Interviewer: The target is a cytochrome c domain-containing protein from Burkholderiaceae: MMKRLACAAAMLLAALPAAAQNLESGKALFDSHCAVCHQPGGVGIDGLAPPLTANPGRYASTEAERRVLANVGLFGMYGEIESGGKRFNGNMPAFRAALDDAELADVLNYLVFQLSGSGQAKPFSAGELAALRAQTLNGNEVRRQRMTVLGEGVK

The starting minibinder is: MRTLKELAKEALEVVEDYKSGKLSKEEMREKMKALRDEAKEVVASKENEEEVEKEMESANDEFDKLSDLIGSDPELPVFYLKYQIMFREER

Predicted complex (target, then binder):
Amino acid sequence: MMKRLACAAAMLLAALPAAAQNLESGKALFDSHCAVCHQPGGVGIDGLAPPLTANPGRYASTEAERRVLANVGLFGMYGEIESGGKRFNGNMPAFRAALDDAELADVLNYLVFQLSGSGQAKPFSAGELAALRAQTLNGNEVRRQRMTVLGEGVK
Amino acid sequence: MRTLKELAKEALEVVEDYKSGKLSKEEMREKMKALRDEAKEVVASKENEEEVEKEMESANDEFDKLSDLIGSDPELPVFYLKYQIMFREER
Repeated sequence: MMKRLACAAAMLLAALPAAAQNLESGKALFDSHCAVCHQPGGVGIDGLAPPLTANPGRYASTEAERRVLANVGLFGMYGEIESGGKRFNGNMPAFRAALDDAELADVLNYLVFQLSGSGQAKPFSAGELAALRAQTLNGNEVRRQRMTVLGEGVK
Repeated sequence: MRTLKELAKEALEVVEDYKSGKLSKEEMREKMKALRDEAKEVVASKENEEEVEKEMESANDEFDKLSDLIGSDPELPVFYLKYQIMFREER
């Protein structure tokens, strides 16, 4: 009894850490690439960088919303946007060249699971990001996609 | 008055000149601030949102290249984008 349970527990434990829990990597990458604008803890700067403490979990709810969040990280976004009833007019650069698929997945999972605390979203995977990276999008197209999918925006 | 496409082309050249050593970090920052201020004047000169959108679309390729170049180097965005993002026009 005990030996069989120990083997099953070890297999379950081994399966859990690999899937979603590189949050330390995600935090480190967020701090080095994102926090200059979104601030430590993702608190944002009014008018410049939206907070990331609630909306990443909400924006990861559907496949379309997941794509928007990932595309913002991959391709950047420029032009004026509206988020949470406030206007933001910053130029978010593209990170597709600085962060590989696994690294960007780690950042997005940090946003969704740690900063916004959404335990129900599906983790981002490197394979998912590899597929999205193959797109040919610019930051203006990302802004328009965000406006269409989230129902927030100007112009 | 210049177009956003012309300003974006110059912004791309300024960042490339910095990366190649032709400009100091401070020189790049000053040139980029001036280009951003001029771009705000271009946008403010448009009669309506449709004309602003057309102006932005004309510069998409240049903005995309600039976005990749700035985002690809962790040293560039930390210092430079903080000034651009924290300098805001409130509405």

Designer: Every structure here is computed, as is every verdict on whether an edit strengthens, weakens or preserves binding.

Interviewer: Take binder edits E57→K, D64→N and R91→N. In helix 3, E57 pairs with the target's R144, and D64 with its R96 while touching N138; loop residue R91 has no steady partner. Predict the effect on complex formation.

Designer: It is predicted to be disfavoured, and no reliable pose emerges. Reversing one negative charge and removing another probably suits those arginines poorly.

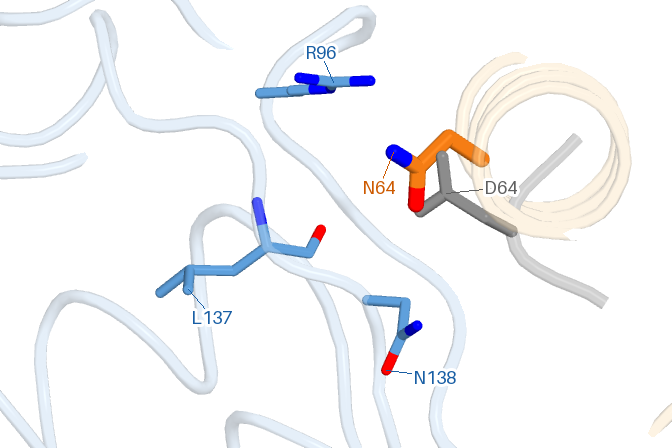
D64→N near target R96 and N138, with the old side chain gray, the new orange and target residues blue. Each close-up shows one of several predicted models, with close polar atoms joined by dashes; the text follows the consensus of the predictions, so the two can differ.

Interviewer: Back on the starting design, try M56→L, E57→I and D68→G. M56 rests against target Y78, while the acids pair with R144 and R96. Is binding diminished?

Designer: Yes, greatly in the prediction, with no dependable placement. Neither replacement for the acids can form a salt bridge, and glycine may loosen the helix.

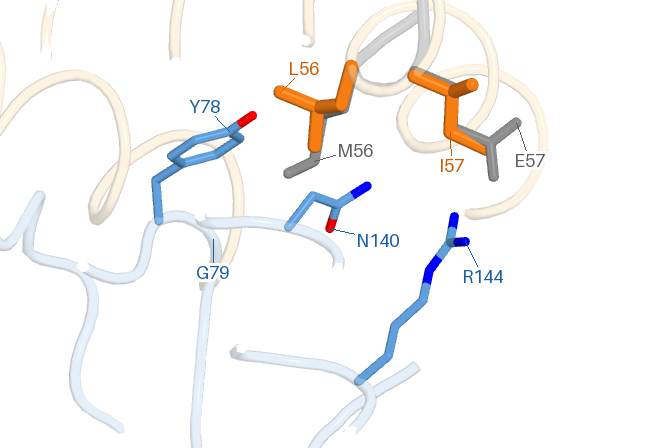
M56→L and E57→I near target Y78 and R144, overlaid on the earlier pose.

Interviewer: Summarise the consequence of E53→D, F63→H and I70→T. E53 bridges to target R143 and R144, F63 meets Y78, and I70 meets P93.

Designer: Much reduced predicted binding, and an uncertain pose. Aspartate may fall short of the arginines, while the other edits make hydrophobic contacts more polar.

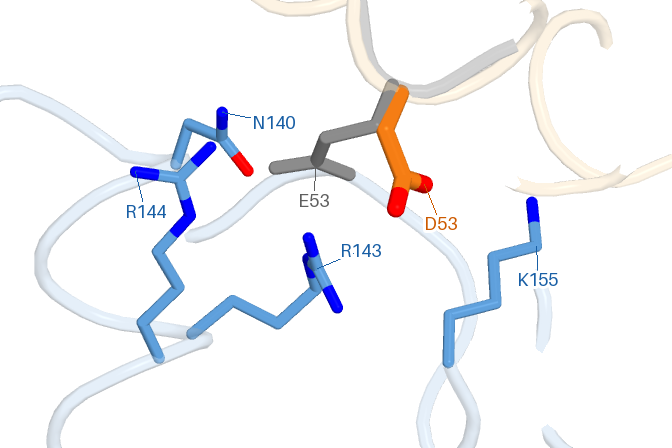
E53→D near target R143 and R144, overlaid on the earlier pose.

Interviewer: Predict the effect of G71→F, S72→Y and P77→A. G71 grazes target P93, A94, F95 and A98; S72 grazes A94, A97 and A98; P77 brushes V36.

Designer: Complex formation is predicted to be strongly disfavoured, with no convincing pose. The end of helix 3 may lie too close to that target loop to fit aromatic rings.

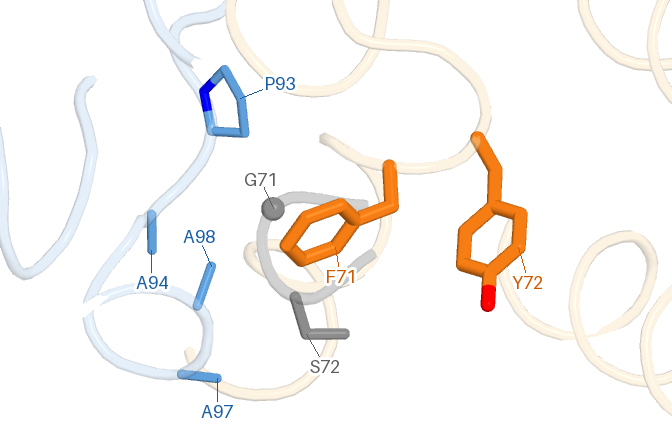
G71→F and S72→Y near target P93, A94, A97 and A98, overlaid on the earlier pose.

Interviewer: Next come E57→L, F63→Y and S72→A, at the contacts with target R144, Y78 and the alanine-rich loop. Is binding diminished?

Designer: No, it is predicted to stay about level, so the starting design stays. L57 trades the salt bridge for contact with target N140, Y63 keeps Y78, and A72 still skims the alanines. Binder I85 and R88 lose their hold on L48, and R88 its hydrogen bond to D46. The charge at 57 seems dispensable here.

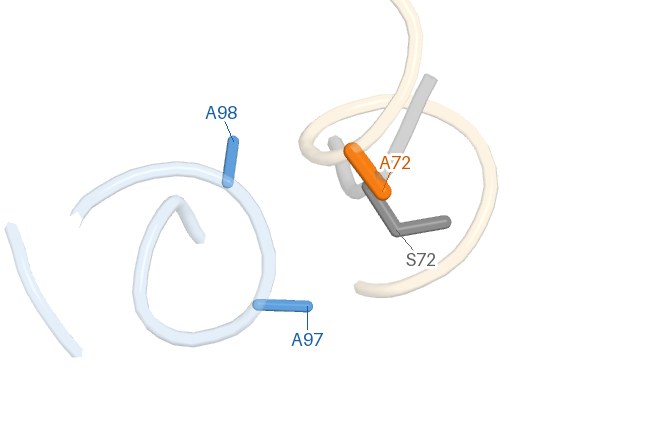
S72→A beside target A97 and A98.

Interviewer: Summarise E49→H, L81→F and K82→H. Only L81, in the binder's loop, has a steady partner, target C37.

Designer: Essentially unaltered predicted binding, so the edits are dropped. F81 reaches target V36 and I45 as well as C37, and neither histidine finds a lasting contact. That hydrophobic patch apparently has room for a ring.

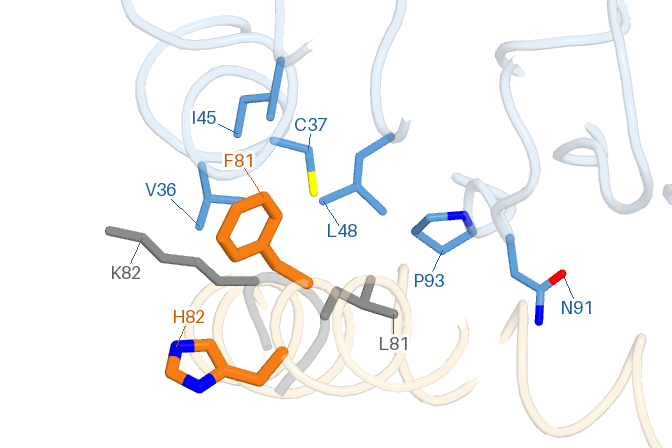
L81→F and K82→H near target V36, C37 and I45.

Interviewer: Predict the effect of D64→Q, S67→T and Q84→F. D64 pairs with target R96, S67 hydrogen-bonds to the A94 backbone, and Q84 brushes L48.

Designer: Complex formation is predicted to be disfavoured, and the pose is unresolved. The lost charge could matter, as could branched threonine, which suits helices poorly.

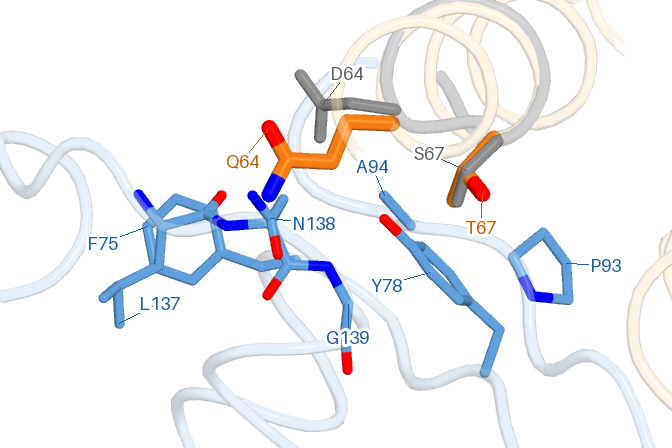
D64→Q and S67→T near target A94 and N138, overlaid on the earlier pose.

Interviewer: Now M56→L, S67→N and R88→A. M56 meets target Y78, S67 bonds to A94, and R88 bonds to the D46 backbone while lying against G47 and L48. Is binding diminished?

Designer: No, it is predicted to be greatly enhanced, and this becomes the running best. L56 keeps Y78, A88 grazes N89, and binder N60 gains a hydrogen bond to N140. N67 hydrogen-bonds to target N91 and the M92 backbone, touches P93, and bonds backbone to backbone with A94. Its amide, both donor and acceptor, plausibly suits that loop, though no edit can be credited alone.

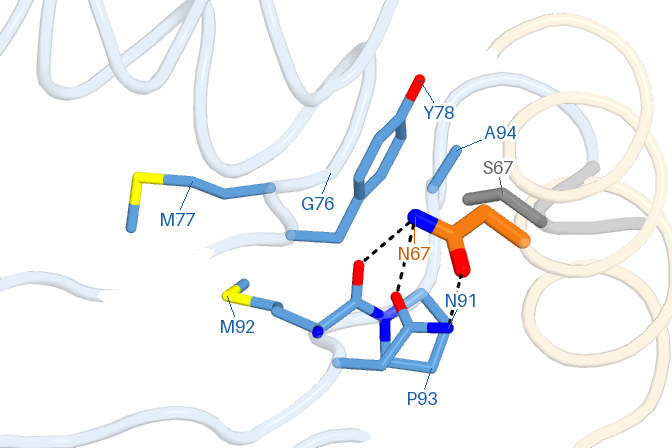
S67→N beside target N91, M92, P93 and A94.

Interviewer: On that design, summarise Y80→Q, L81→I and R91→K. Binder Y80 touches and hydrogen-bonds to target N91, L81 meets C37 and L48, and R91 makes a backbone hydrogen bond with R87.

Designer: Sharply reduced predicted binding, without a trustworthy pose. Losing the ring at 80 or branching earlier at 81 may spoil the loop's fit.

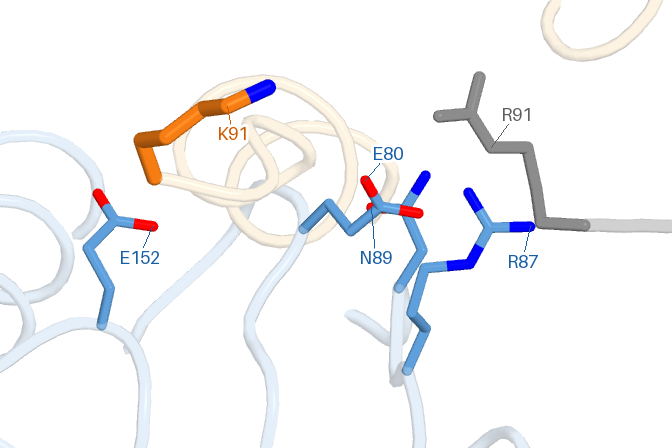
R91→K near target R87 and N89, overlaid on the earlier pose.

Interviewer: Predict the effect of E57→D, D64→T and L81→W. In the running best, E57 pairs with target R144, D64 now just rests against N138, and L81 meets C37 and L48.

Designer: Complex formation is predicted to be favoured, making this the running best. D57 keeps R144 and gains a hydrogen bond to N140, which binder N60 loses. T64 only skims R96 and N138, while W81 covers C37 and L48. The shorter acid and broader ring may both help, and with its salt bridge already gone, D64 probably had little to lose.

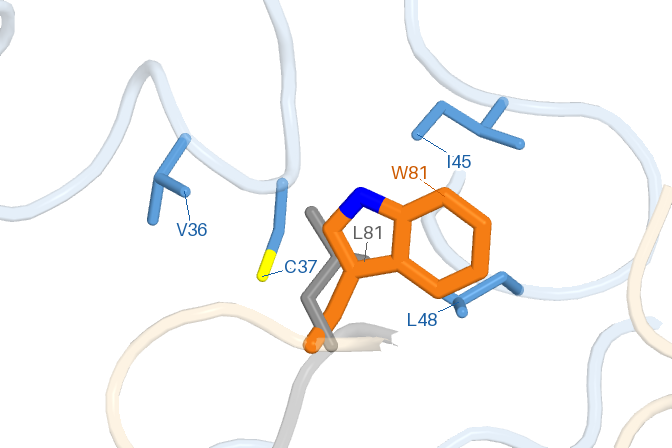
L81→W beside target C37 and L48.

Interviewer: From there, try E53→Q, G71→D and I85→T. E53 engages target N140, R143 and R144, G71 skims the loop around A94, and I85 brushes N91. Is binding diminished?

Designer: Yes, severely in the prediction, with no settled pose. Glutamine cannot form salt bridges, and aspartate may crowd the space glycine leaves free.

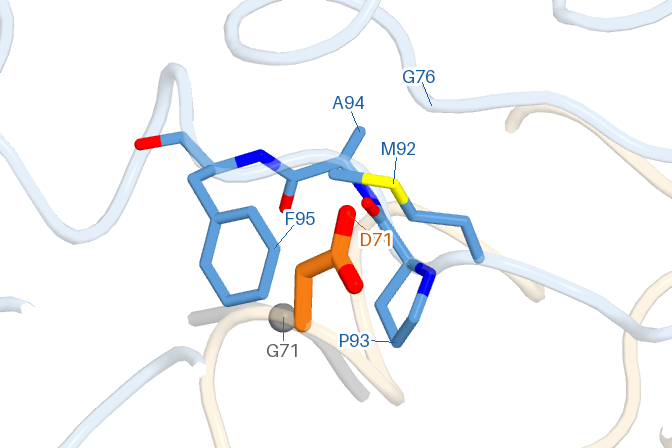
G71→D near target P93, A94 and F95, overlaid on the earlier pose.

Interviewer: Summarise E53→P, D68→S and F87→M. The acids pair with the target's arginines, and F87 lies against its N89.

Designer: Far weaker predicted binding, and no credible placement. The acids' salt bridges become impossible, and proline probably distorts helix 3.

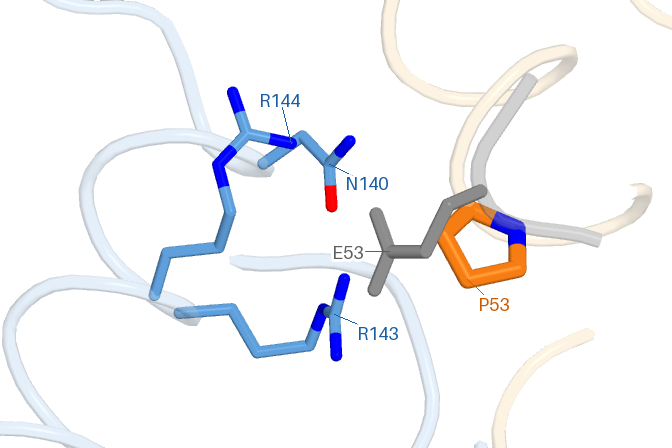
E53→P near target N140, R143 and R144, overlaid on the earlier pose.

Interviewer: Predict the effect of L56→Q, G71→L and Q84→Y. L56 sits against target Y78 and N140, G71 skims the A94 loop, and Q84 brushes N91.

Designer: Complex formation is predicted to be heavily disfavoured, and the pose is doubtful. Glutamine may suit Y78 poorly, and a side chain at 71 again accompanies a large loss, suggesting crowding.

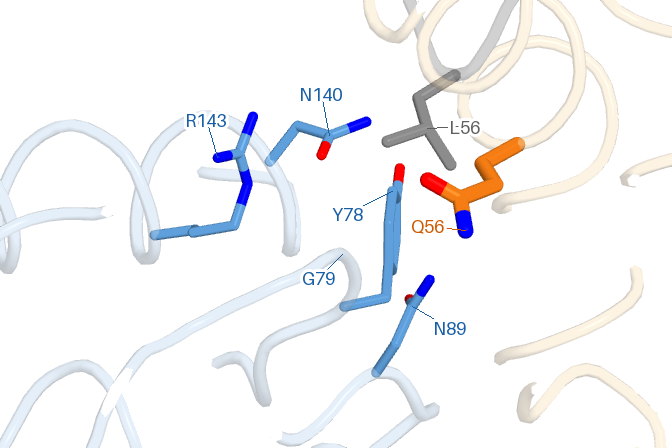
L56→Q near target Y78 and N140.

Interviewer: Consider D57→M, Q84→L and M86→F. D57 binds target N140 and R144, Q84 brushes N91, and M86 lies against L48 and G90. Is binding diminished?

Designer: Yes, the predicted loss is large, and the binder shifts. M57 only grazes N140, binder L56 loses that contact, L84 still brushes N91, and F86 has no steady partner. Since leucine was tolerated at 57 earlier, a rigid ring replacing flexible M86 may contribute.

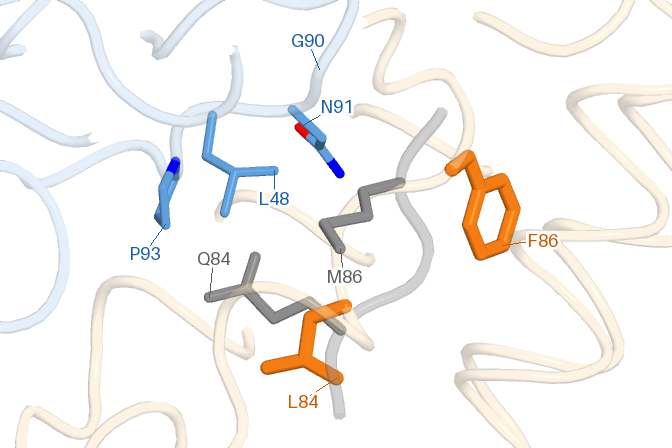
M86→F and Q84→L near target L48, G90 and N91.

Interviewer: Summarise F63→L, F79→L and Y80→M. F63 meets target Y78, F79 meets V36, and Y80 now lacks a steady partner.

Designer: Predicted binding is about the same, so the running best stands. L63 keeps Y78, while L79 and M80 make no lasting contact. None of these rings appears essential here.

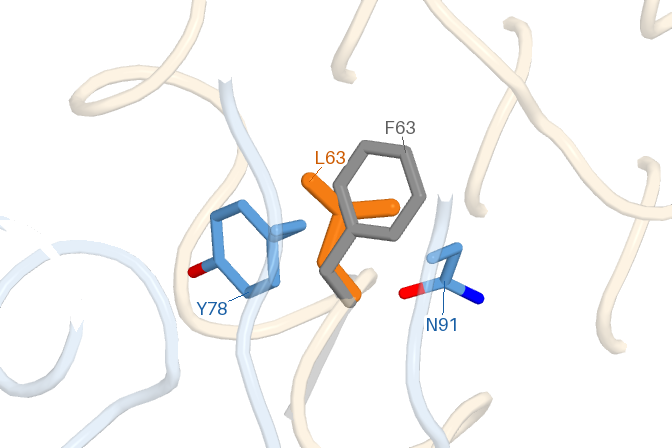
F63→L beside target Y78 and N91.

Interviewer: Which design is best overall?

Designer: The one carrying M56→L, E57→D, D64→T, S67→N, L81→W and R88→A, which has a confident modelled interface and is predicted to bind far better than the start: MRTLKELAKEALEVVEDYKSGKLSKEEMREKMKALRDEAKEVVASKENEEEVEKELDSANDEFTKLNDLIGSDPELPVFYWKYQIMFAEER

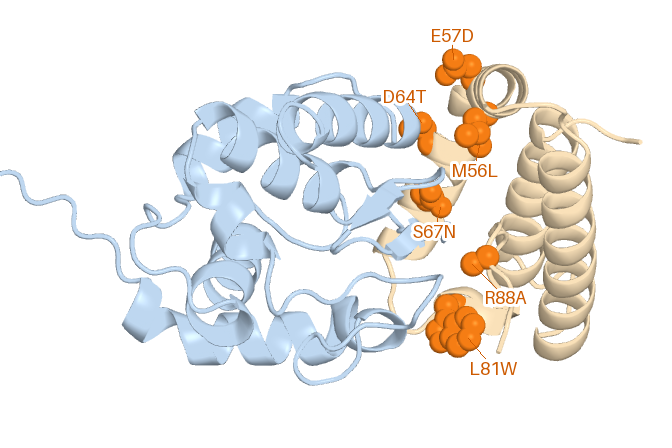
The final complex, with the target pale blue, the binder pale orange and changed side chains as orange spheres.

Interviewer: What does this target want from a binder?

Designer: The predictions favour acids along helix 3 facing the target's arginines: E53 at R143 and R144, D57 at R144, and D68 at R96, though 57 can tolerate leucine. Target Y78 suits leucine at 56, a hydrogen bond from N60, and phenylalanine, tyrosine or leucine at 63. The target loop from N91 to A94 suits asparagine at 67, with I70 against P93. In the binder's loop, the predictions favour a large hydrophobic residue at 81 over C37 and L48, with M86 nearby.

They argue against replacing E53, D68 or G71, putting bulk at 72, or making the Y78 contacts more polar with glutamine or histidine. Edits always came in groups, so each preference remains an inference.